# Mutational analysis of a minibinder against a 4'-phosphopantetheinyl transferase domain

A tryptophan set among nonpolar side chains is the landmark of this site on a 4'-phosphopantetheinyl transferase domain-containing protein from Betaproteobacteria. All complexes with the 64-residue minibinder were modelled, and all binding outcomes were predicted from those models rather than measured.

Target sequence: MPERPPAALASADADALAPPAAMIPVPLWPCAVYDQARLLVFGVPLPPDTPRERARLQLRRVLRAVLAARLALAPEQLMLPRQPGRRPRLAPPHDGIGLSLAHAPGLSLLAIHLDGPVGIDLLRTAALPADWQQLARDYLGPARTRQLAALPPEHAAPAFAGHWVALEALLKCHGQPLAEWRDETERRLAACVLRPLALPGDWLGSVVLPGSGGFG

Starting binder sequence: MTLEEYRRAFFAAQFDGDPPPAELREKMRRFGLDPDDPWSRVGRALDWRRFKRRYLAELEEERR

Structure prediction before any mutation:
């Protein structure tokens, strides 16, 4: 039986009688890649002190290799130009494929959605700053902030981390940088399916896809 | 740059994109923030609170 994920932004709408959504496994490259329903998810362990530029180049190389194998192309056929201020995006004719990368010390994640946008993120609960409560007030909206304020401290921090990582993945799926809570954040949440990731230790993660209506 | 433009640039690294523009990087350093911290995910939002506070304080000083 999968471990129940911590509370996330989307979990408030779950039917109480339905079973919990299964977590998405995150195998480690090059050993394996999750590949179901045209969604690929995997992790890339890197030394925690890997310089940012080296980590970025390595992840882009791995992304191209994995996707090229999946599409039966040479990696050189997948052009991934820099996109300042925007989510990563392949050059045509592959620009309809959704890509999302997430980095933390020691572990990076990649998500590839063959049919549209995707967002992925991870974070460790041990790495939360001491004043995360102010971030909840600023970014998670009043309902989730009240939920967190009602929890015992030992449960509140993991719940915050779960909401935070889901929010970051949600905004990445929409191609938007992090922003303080607005009414639009609620609408974006309603337009998506959020899935928790199966990660070891105190890692929390989420992958987010558009709902059946798409974006738009 | 407007405050909204700074916010968008400040958080654009979440997409694993290019580093922030030079104007933002210089202002971050002046405010005592590290524009090169690649792993400051939750902490980046706290840095934004500090940046925004100092940016608005500069605007108040300039309006006198």
């Amino acid at each position: 039986m999968p471990e129940r994920p911590p509370a996330a932004l989307a979990s408030a709408d779950a039917d109480a009688l339905a079973p919990p959504a299964a977590m998405i496994p995150v195998p480690l490259w090059p050993c394996a890649v999750y590949d179901q329903a045209r969604l690929l998810v995997f992790g890339v362990p890197l030394p925690p002190d890997t310089p940012r530029e080296r980590a970025r180049l390595q992840l882009r190389r791995v992304l191209r290799a994995v996707l090229a194998a999946r599409l039966a192309l040479a990696p050189e056929q997948l052009m991934l130009p820099r996109q300042p201020g925007r989510r990563p995006r392949l050059a045509p004719p592959h620009d309809g494929i959704g890509l999302s990368l997430a980095h933390a010390p020691g572990l990076s994640l990649l998500a590839i959605h063959l049919d549209g946008p995707v967002g992925i993120d991870l974070l460790r609960t041990a790495a939360l700053p001491a004043d995360w409560q102010q971030l909840a007030r600023d970014y998670l909206g009043p309902a989730r902030t009240r939920q967190l304020a009602a929890l015992p401290p030992e449960h509140a921090a993991p719940a915050f981390a779960g909401h935070w990582v889901a929010l970051e993945a949600l905004l990445k799926c929409h191609g938007q940088p992090l922003a303080e809570w607005r009414d639009e954040t609620e609408r974006r949440l309603a337009a998506c399916v959020l899935r928790p990731l199966a990660l070891p230790g105190d890692w929390l993660g989420s992958v987010v896809l558009p709902g059946s209506g798409g974006f738009g | 740059m407007t405050l909204e433009e700074y916010r968008r640039a400040f958080f654009a690294a979440q997409f694993d994109g290019d580093p922030p523009p030079a104007e933002l990087r210089e202002k971050m350093r002046r405010f005592g923030l590290d524009p090169d911290d690649p792993w400051s995910r939750v902490g980046r939002a706290l840095d934004w609170r500090r940046f925004k506070r100092r940016y608005l304080a500069e605007l108040e000083e300039e309006r006198r």

That tryptophan, target W164, formed a patch with P129, L135 and F160 beneath binder helix 3. Binder helix 1 lay against target residues K172 and G175 to A179, and the loop following it approached target R56, R82 and P84. Each trial was compared with the best design so far, termed the parent. Mutated positions always belong to the binder, and their contact partners to the target.

## Trial 1: F11->V/F15->Y/R41->N

With F11->V/F15->Y/R41->N included, the binder was predicted to underperform the parent by a wide margin. In helix 3, R41 had formed salt bridges with D121 and E168 and a hydrogen bond to the H103 backbone. Asparagine kept only a hydrogen bond to D121 and contact with E168. In helix 1, V11 still reached L178, while Y15 added hydrogen bonds to the backbone of G175 and Q176 but left P177. The lost salt bridges or altered aromatic packing may have outweighed the new bonds. The starting design remained the parent.

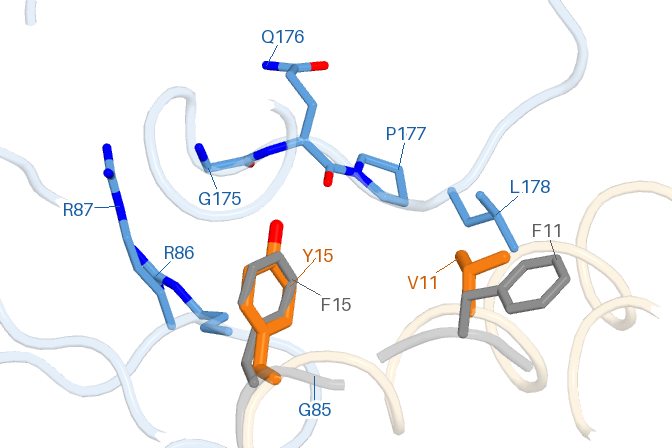
F15->Y and F11->V near target G85 to R87 and G175 to L178, with old side chains gray, new ones orange and target residues blue. These views use one predicted model apiece and draw its polar contacts as dashes; the text counts only contacts that most of the models share.

## Trial 2: Q14->R/D36->E/R41->L/V42->L

The predicted outcome for Q14->R/D36->E/R41->L/V42->L, relative to the parent, was a loss. Q14 had hydrogen-bonded to K172 and the L178 backbone, whereas arginine found no stable partner. L41 exchanged the salt bridges for packing against E168 and L178. L42 extended the helix 3 contact to L123 and L128, and position 36 stayed off the target. The added nonpolar contact apparently did not repay the lost polar bonds, and the set was discarded.

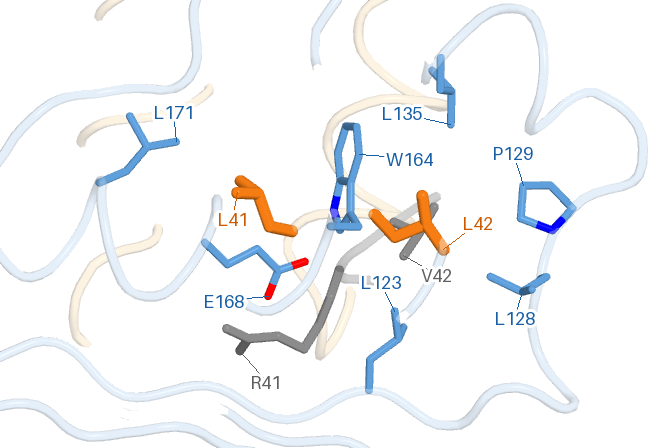
V42->L and R41->L beside target L123, L128, P129, W164 and E168.

## Trial 3: G17->D/P19->D/W39->E

Once G17->D/P19->D/W39->E was made, the binder was predicted to grip the target more tightly than the parent did. Loop residues G17 and P19 had made no lasting contact. D17 now lay against R56 and P84, bonded backbone to backbone with G85 and took over the R82 salt bridge from binder D18, while D19 met P84. E39 gave up the tryptophan's contacts with A55 and H103 to P105. Acidic residues plausibly suited the arginine-rich surface, although no mutation was tested alone. This design became the parent.

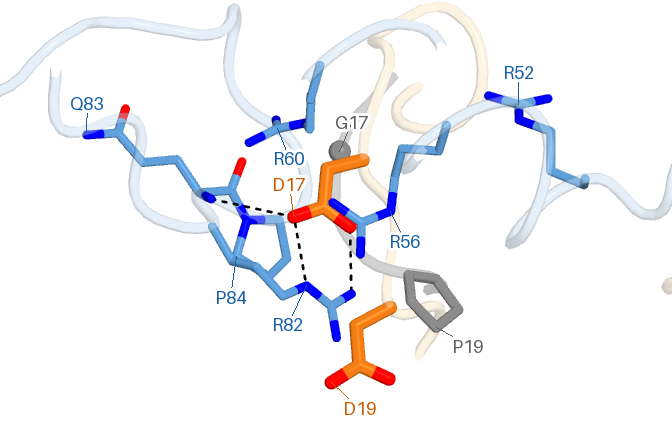
G17->D and P19->D facing target R52, R56, R60, R82 and P84.

## Trial 4: R7->H/A13->L/D17->T/R49->Q

As long as R7->H/A13->L/D17->T/R49->Q was present, modelled binding fell far below that of the parent. Histidine lost the hydrogen bond from R7 to the L178 backbone, and L13 lost a backbone bond to R52. T17 stayed near P84 but could not pair with R82. In helix 3, Q49 replaced the D138 salt bridge with a hydrogen bond to Y139. Removing charge pairs at separate parts of the interface probably contributed, and the parent was retained.

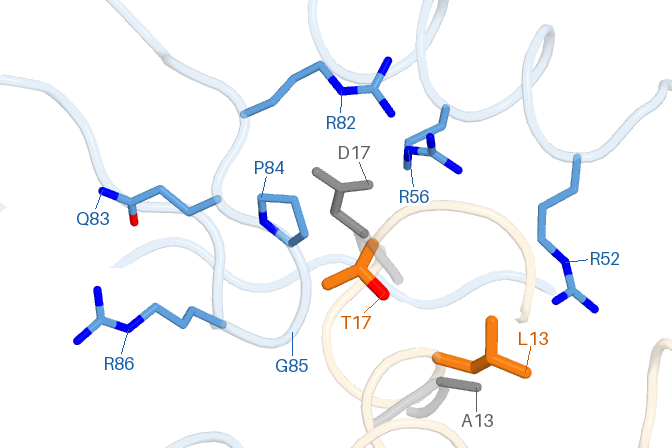
D17->T and A13->L near target R52, R56, R82, P84 and G85.

## Trial 5: F11->V/D17->E/D19->L/A45->W

For F11->V/D17->E/D19->L/A45->W, the computed result against the parent was a large loss. The binder could not be placed reliably, so its new contacts were unknown. In the parent, A45 sat against L135, Y139 and W164, where a tryptophan may have been too bulky. The changes also disturbed residues contacting L178, R82 and P84, leaving the cause unresolved. None was kept.

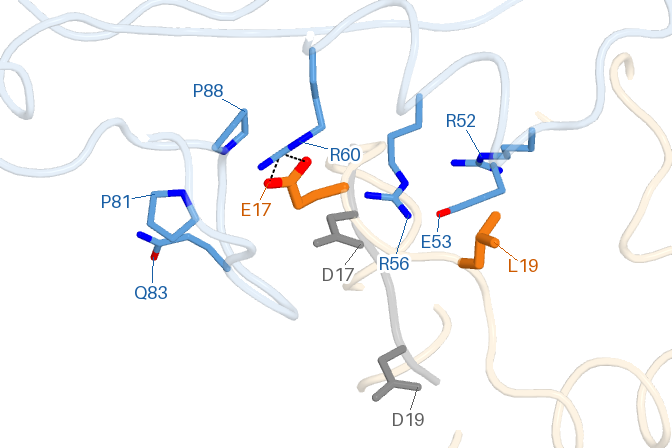
D17->E and D19->L with target R52, E53, R56, R60 and P88.

## Trial 6: A12->G/D18->K/R41->W

After A12->G/D18->K/R41->W, the binder was expected to hold the target more loosely than the parent did. W41 rested against E168 without the arginine's salt bridges or its bond to the L122 backbone. K18 contacted P84 and brought positive charge toward the target's arginines, while binder D17 lost its contacts with R56 and the G85 backbone. Position 12 only grazed G85 in either form. The changes at 18 and 41 were the likelier causes, and the parent stood.

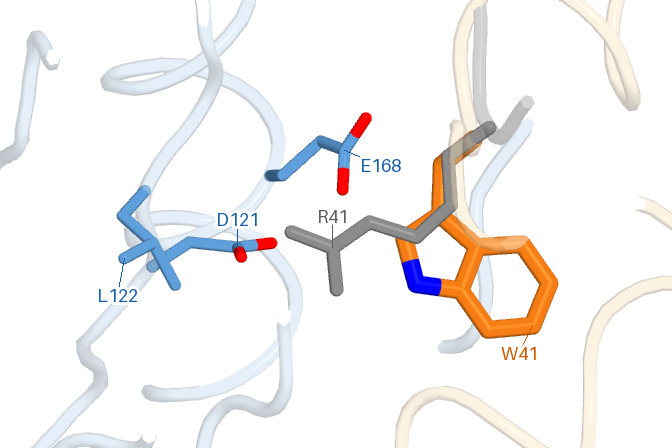
R41->W beside target D121, L122 and E168.

## Trial 7: R7->N/A12->V/A13->S

With R7->N/A12->V/A13->S in helix 1, the binder was predicted to underperform the parent. Asparagine, like histidine earlier, seemed too short to maintain the arginine's hold on the L178 backbone and A179. V12 gained contact with G85, but S13 lost the backbone bond to R52, and binder R41 no longer paired with D121. These mutations were dropped.

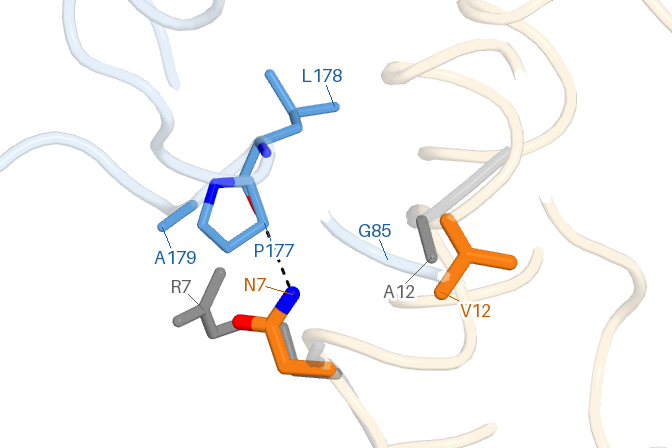
R7->N and A12->V near target G85, P177, L178 and A179.

## Trial 8: F15->L/D16->N/D37->A/R41->D

The predicted outcome for F15->L/D16->N/D37->A/R41->D, set against the parent, was a gain. At the end of helix 1, L15 kept the contacts with R87, K172, G175 and Q176 but vacated G85, R86 and P177. N16 left R56, R60 and H103 and hydrogen-bonded to the backbone of G85 and R87, a role suited to an amide. Binder D17 switched its salt bridge from R82 to R60, and binder F11 reached P177. A37 had only marginal contact with R52.

D41 replaced the salt bridges to D121 and E168 with a like-charge approach, which did not explain the improvement. It did show that those bridges were dispensable in this background, so the earlier losses could not be assigned simply to removing R41. The rearrangement around positions 15 to 17 may have compensated. All four mutations passed into the new parent.

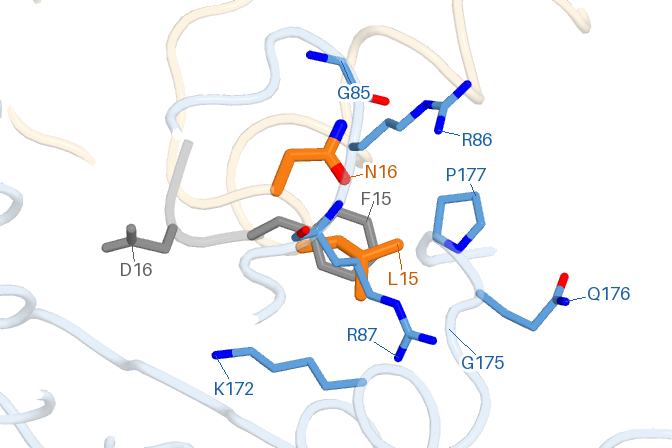
F15->L and D16->N against target G85 to R87, K172 and G175 to P177.

## Trial 9: F10->Y/A12->G

Once F10->Y/A12->G was introduced, the modelled grip was tighter than the parent's. Direct contacts offered no explanation, since position 10 stayed off the target and position 12 only brushed P177. Elsewhere, binder D36 formed a salt bridge with R52, the backbone of binder P38 bonded to the same arginine, and binder E39 met P105. An indirect shift in the binder's seating was therefore possible. A12->G had also appeared in the unfavorable set of trial 6 and could not be credited alone. The pair was carried forward.

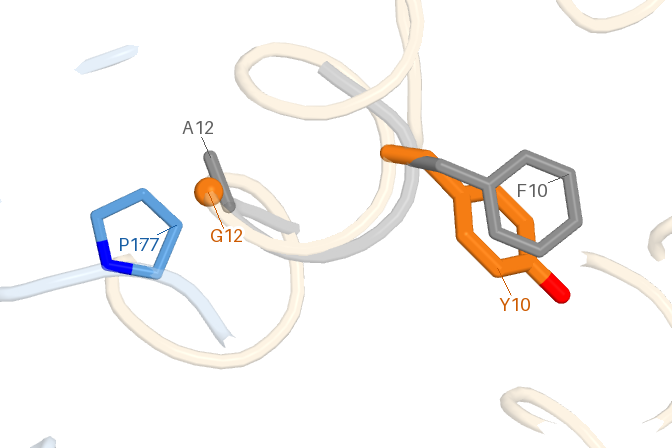
A12->G and F10->Y with target P177.

## Trial 10: D18->S/R50->L

With D18->S/R50->L included, the binder tracked the parent closely in predicted binding. S18 kept the backbone bond to R56 but lost the R82 salt bridge, and L50 in helix 3 lost the salt bridge to D131. Both pairs appeared to contribute little, perhaps because they were exposed to solvent. The parent was unchanged.

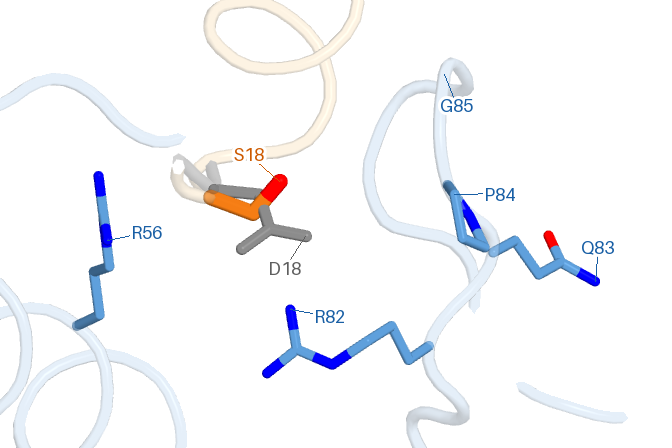
D18->S near target R56 and R82 to G85.

## Trial 11: R8->Q/F11->Y/N16->V/R50->Q

Compared with the parent, R8->Q/F11->Y/N16->V/R50->Q gave a large predicted loss. V16 remained against G85 and R86, but its nonpolar side chain could not reproduce the hydrogen bonds of N16, and binder D17 lost its R56 salt bridge. Y11 kept its packing and added a hydrogen bond to Y139. Position 8 remained peripheral, and Q50 lost the D131 pairing that had seemed expendable in trial 10. This pointed to position 16, without excluding position 11. The set was rejected.

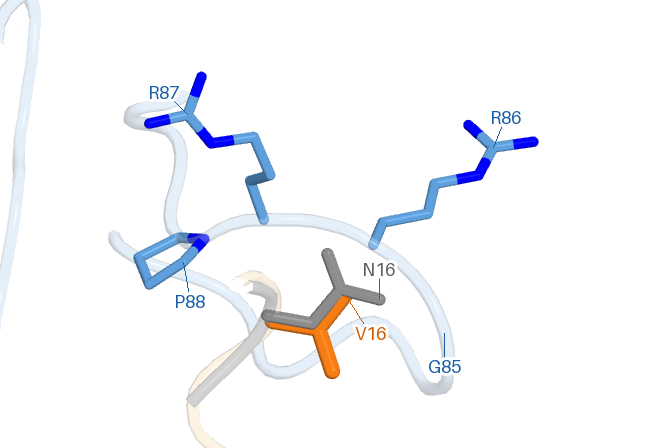
N16->V beside target G85, R86, R87 and P88.

## Trial 12: Q14->F/D18->A/D47->H

After Q14->F/D18->A/D47->H, the binder was expected to grip about as tightly as the parent. Q14 by now only skimmed E168, and phenylalanine made similarly slight contact with R56. Position 47 stayed clear of the target. A18, like serine, preserved the backbone bond to R56 without the R82 salt bridge, again suggesting that the acid was optional. The parent was kept.

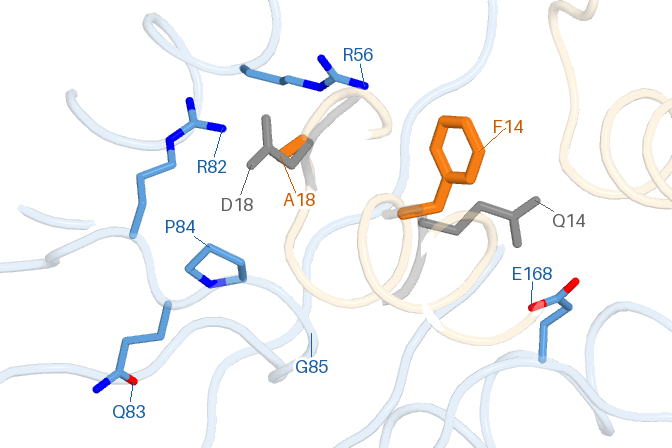
D18->A and Q14->F with target R56, R82, P84 and E168.

## Trial 13: E39->K/D41->E/R44->W

As long as E39->K/D41->E/R44->W was included, computed binding stayed level with the parent's. The longer E41 reached K172 for a salt bridge while remaining near acidic D121 and E168. W44 replaced a like-charge approach to R52 with packing, and K39 loosened the contact with P105. Meanwhile, binder R7 lost L178 and A179, and binder F11 lost P177. Gains and losses may have cancelled, and the mutations were not adopted.

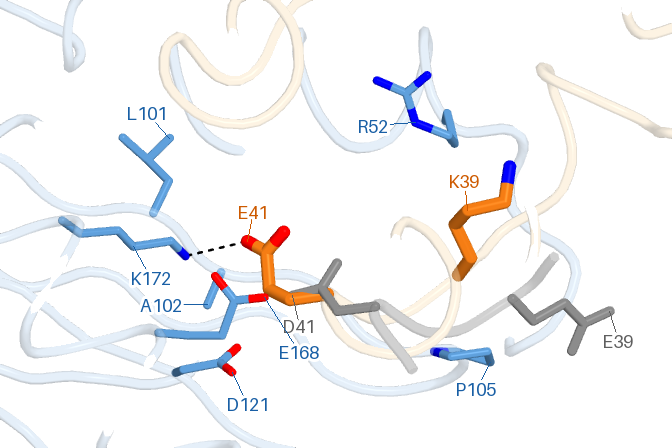
D41->E and E39->K near target R52, P105, D121, E168 and K172.

## Trial 14: R7->A/L15->D/D18->E/D36->S

The modelled outcome for R7->A/L15->D/D18->E/D36->S, relative to the parent, was a severe loss. D15 abandoned the leucine's contacts with R87, K172, G175 and Q176 and instead bonded through its backbone to H103, indicating a changed pose. A7 lost the bond to L178, E18 lost R82, and S36 lost R52. Binder D17 also moved from R56 and R60 to R52. Placing a charge at a nonpolar packing position may have driven the shift. The parent was retained.

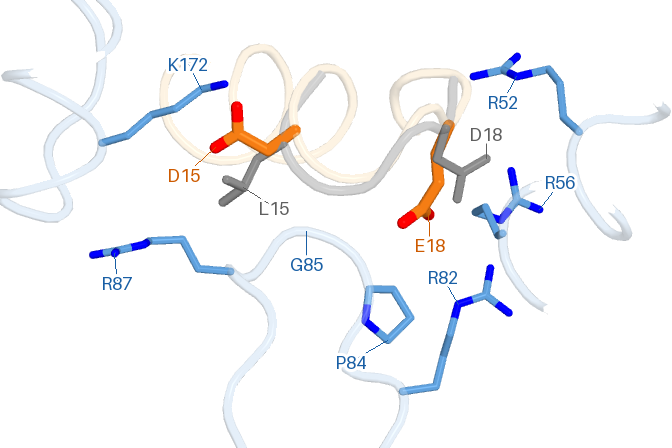
L15->D and D18->E with target R52, R56, R82, R87 and K172, the old binder being laid onto the new pose.

## Trial 15: L15->N/D18->K/D41->S/K52->H

Once L15->N/D18->K/D41->S/K52->H was made, the predicted grip was much looser than the parent's. N15 made only glancing contacts where leucine had fitted closely, consistent with a need for nonpolar bulk. K18 lost both R56 and R82, possibly through repulsion, and touched P84. In helix 3, S41 gained a hydrogen bond to W164, while H52 lost the E180 salt bridge. The set was not kept.

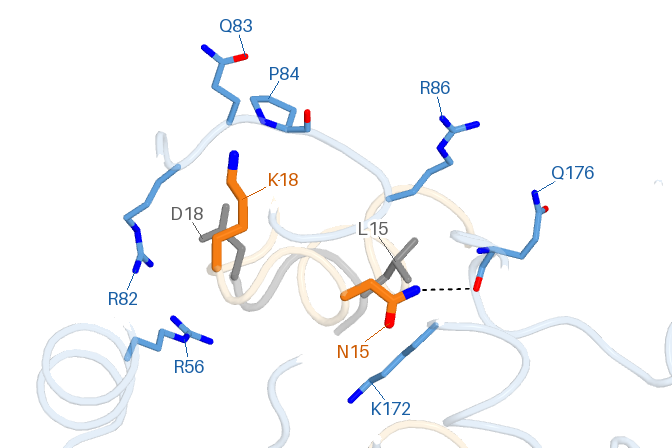
L15->N and D18->K near target R56, R82, P84, K172 and Q176.

## Final design and requirements of the site

The best design came from trial 9 and carried F10->Y/A12->G/F15->L/D16->N/G17->D/P19->D/D37->A/W39->E/R41->D. It was predicted to bind far better than the starting design, with a confidently modelled interface.

Final binder sequence: MTLEEYRRAYFGAQLNDDDPPAELREKMRRFGLDPDAPESDVGRALDWRRFKRRYLAELEEERR

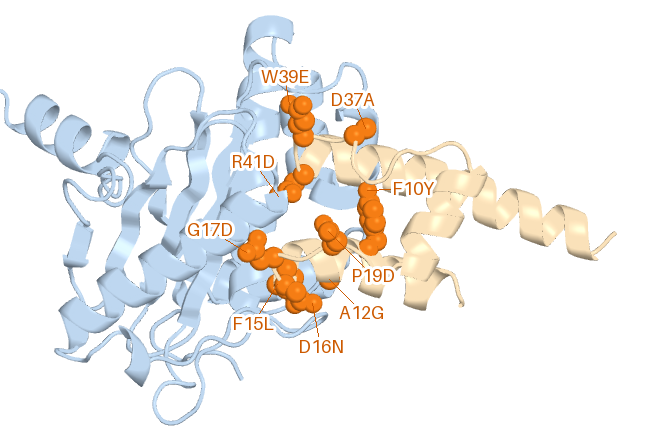
The final complex, with the target pale blue, the binder pale orange and side chains that differ from the start shown as orange spheres.

Because mutations were tested in groups, the preferences at single positions remained inferences. In binder helix 1, the predictions favored a long hydrogen-bond donor at R7 for the target L178 backbone, and phenylalanine at 11 against P177 and L178. They also favored nonpolar leucine at 15 and an amide at 16 for the backbone of G85 and R87. In the loops, they favored acids facing the target's arginines, with D17 at R56 and R60, D19 at R56 and D36 at R52. Position 18 accepted serine or alanine.

In helix 3, the best models kept compact nonpolar residues, V42, A45 and L46, on the patch around target L135 and W164, flanked by salt bridges from R49 to D138 and from K52 to E180. Position 41 accepted either acid in the later background, and positions 14 and 50 were tolerant there. The predictions disfavored sets that shortened R7, replaced F11 or D17, made position 15 polar, put valine at 16 or lysine at 18, or placed a bulky ring at 45.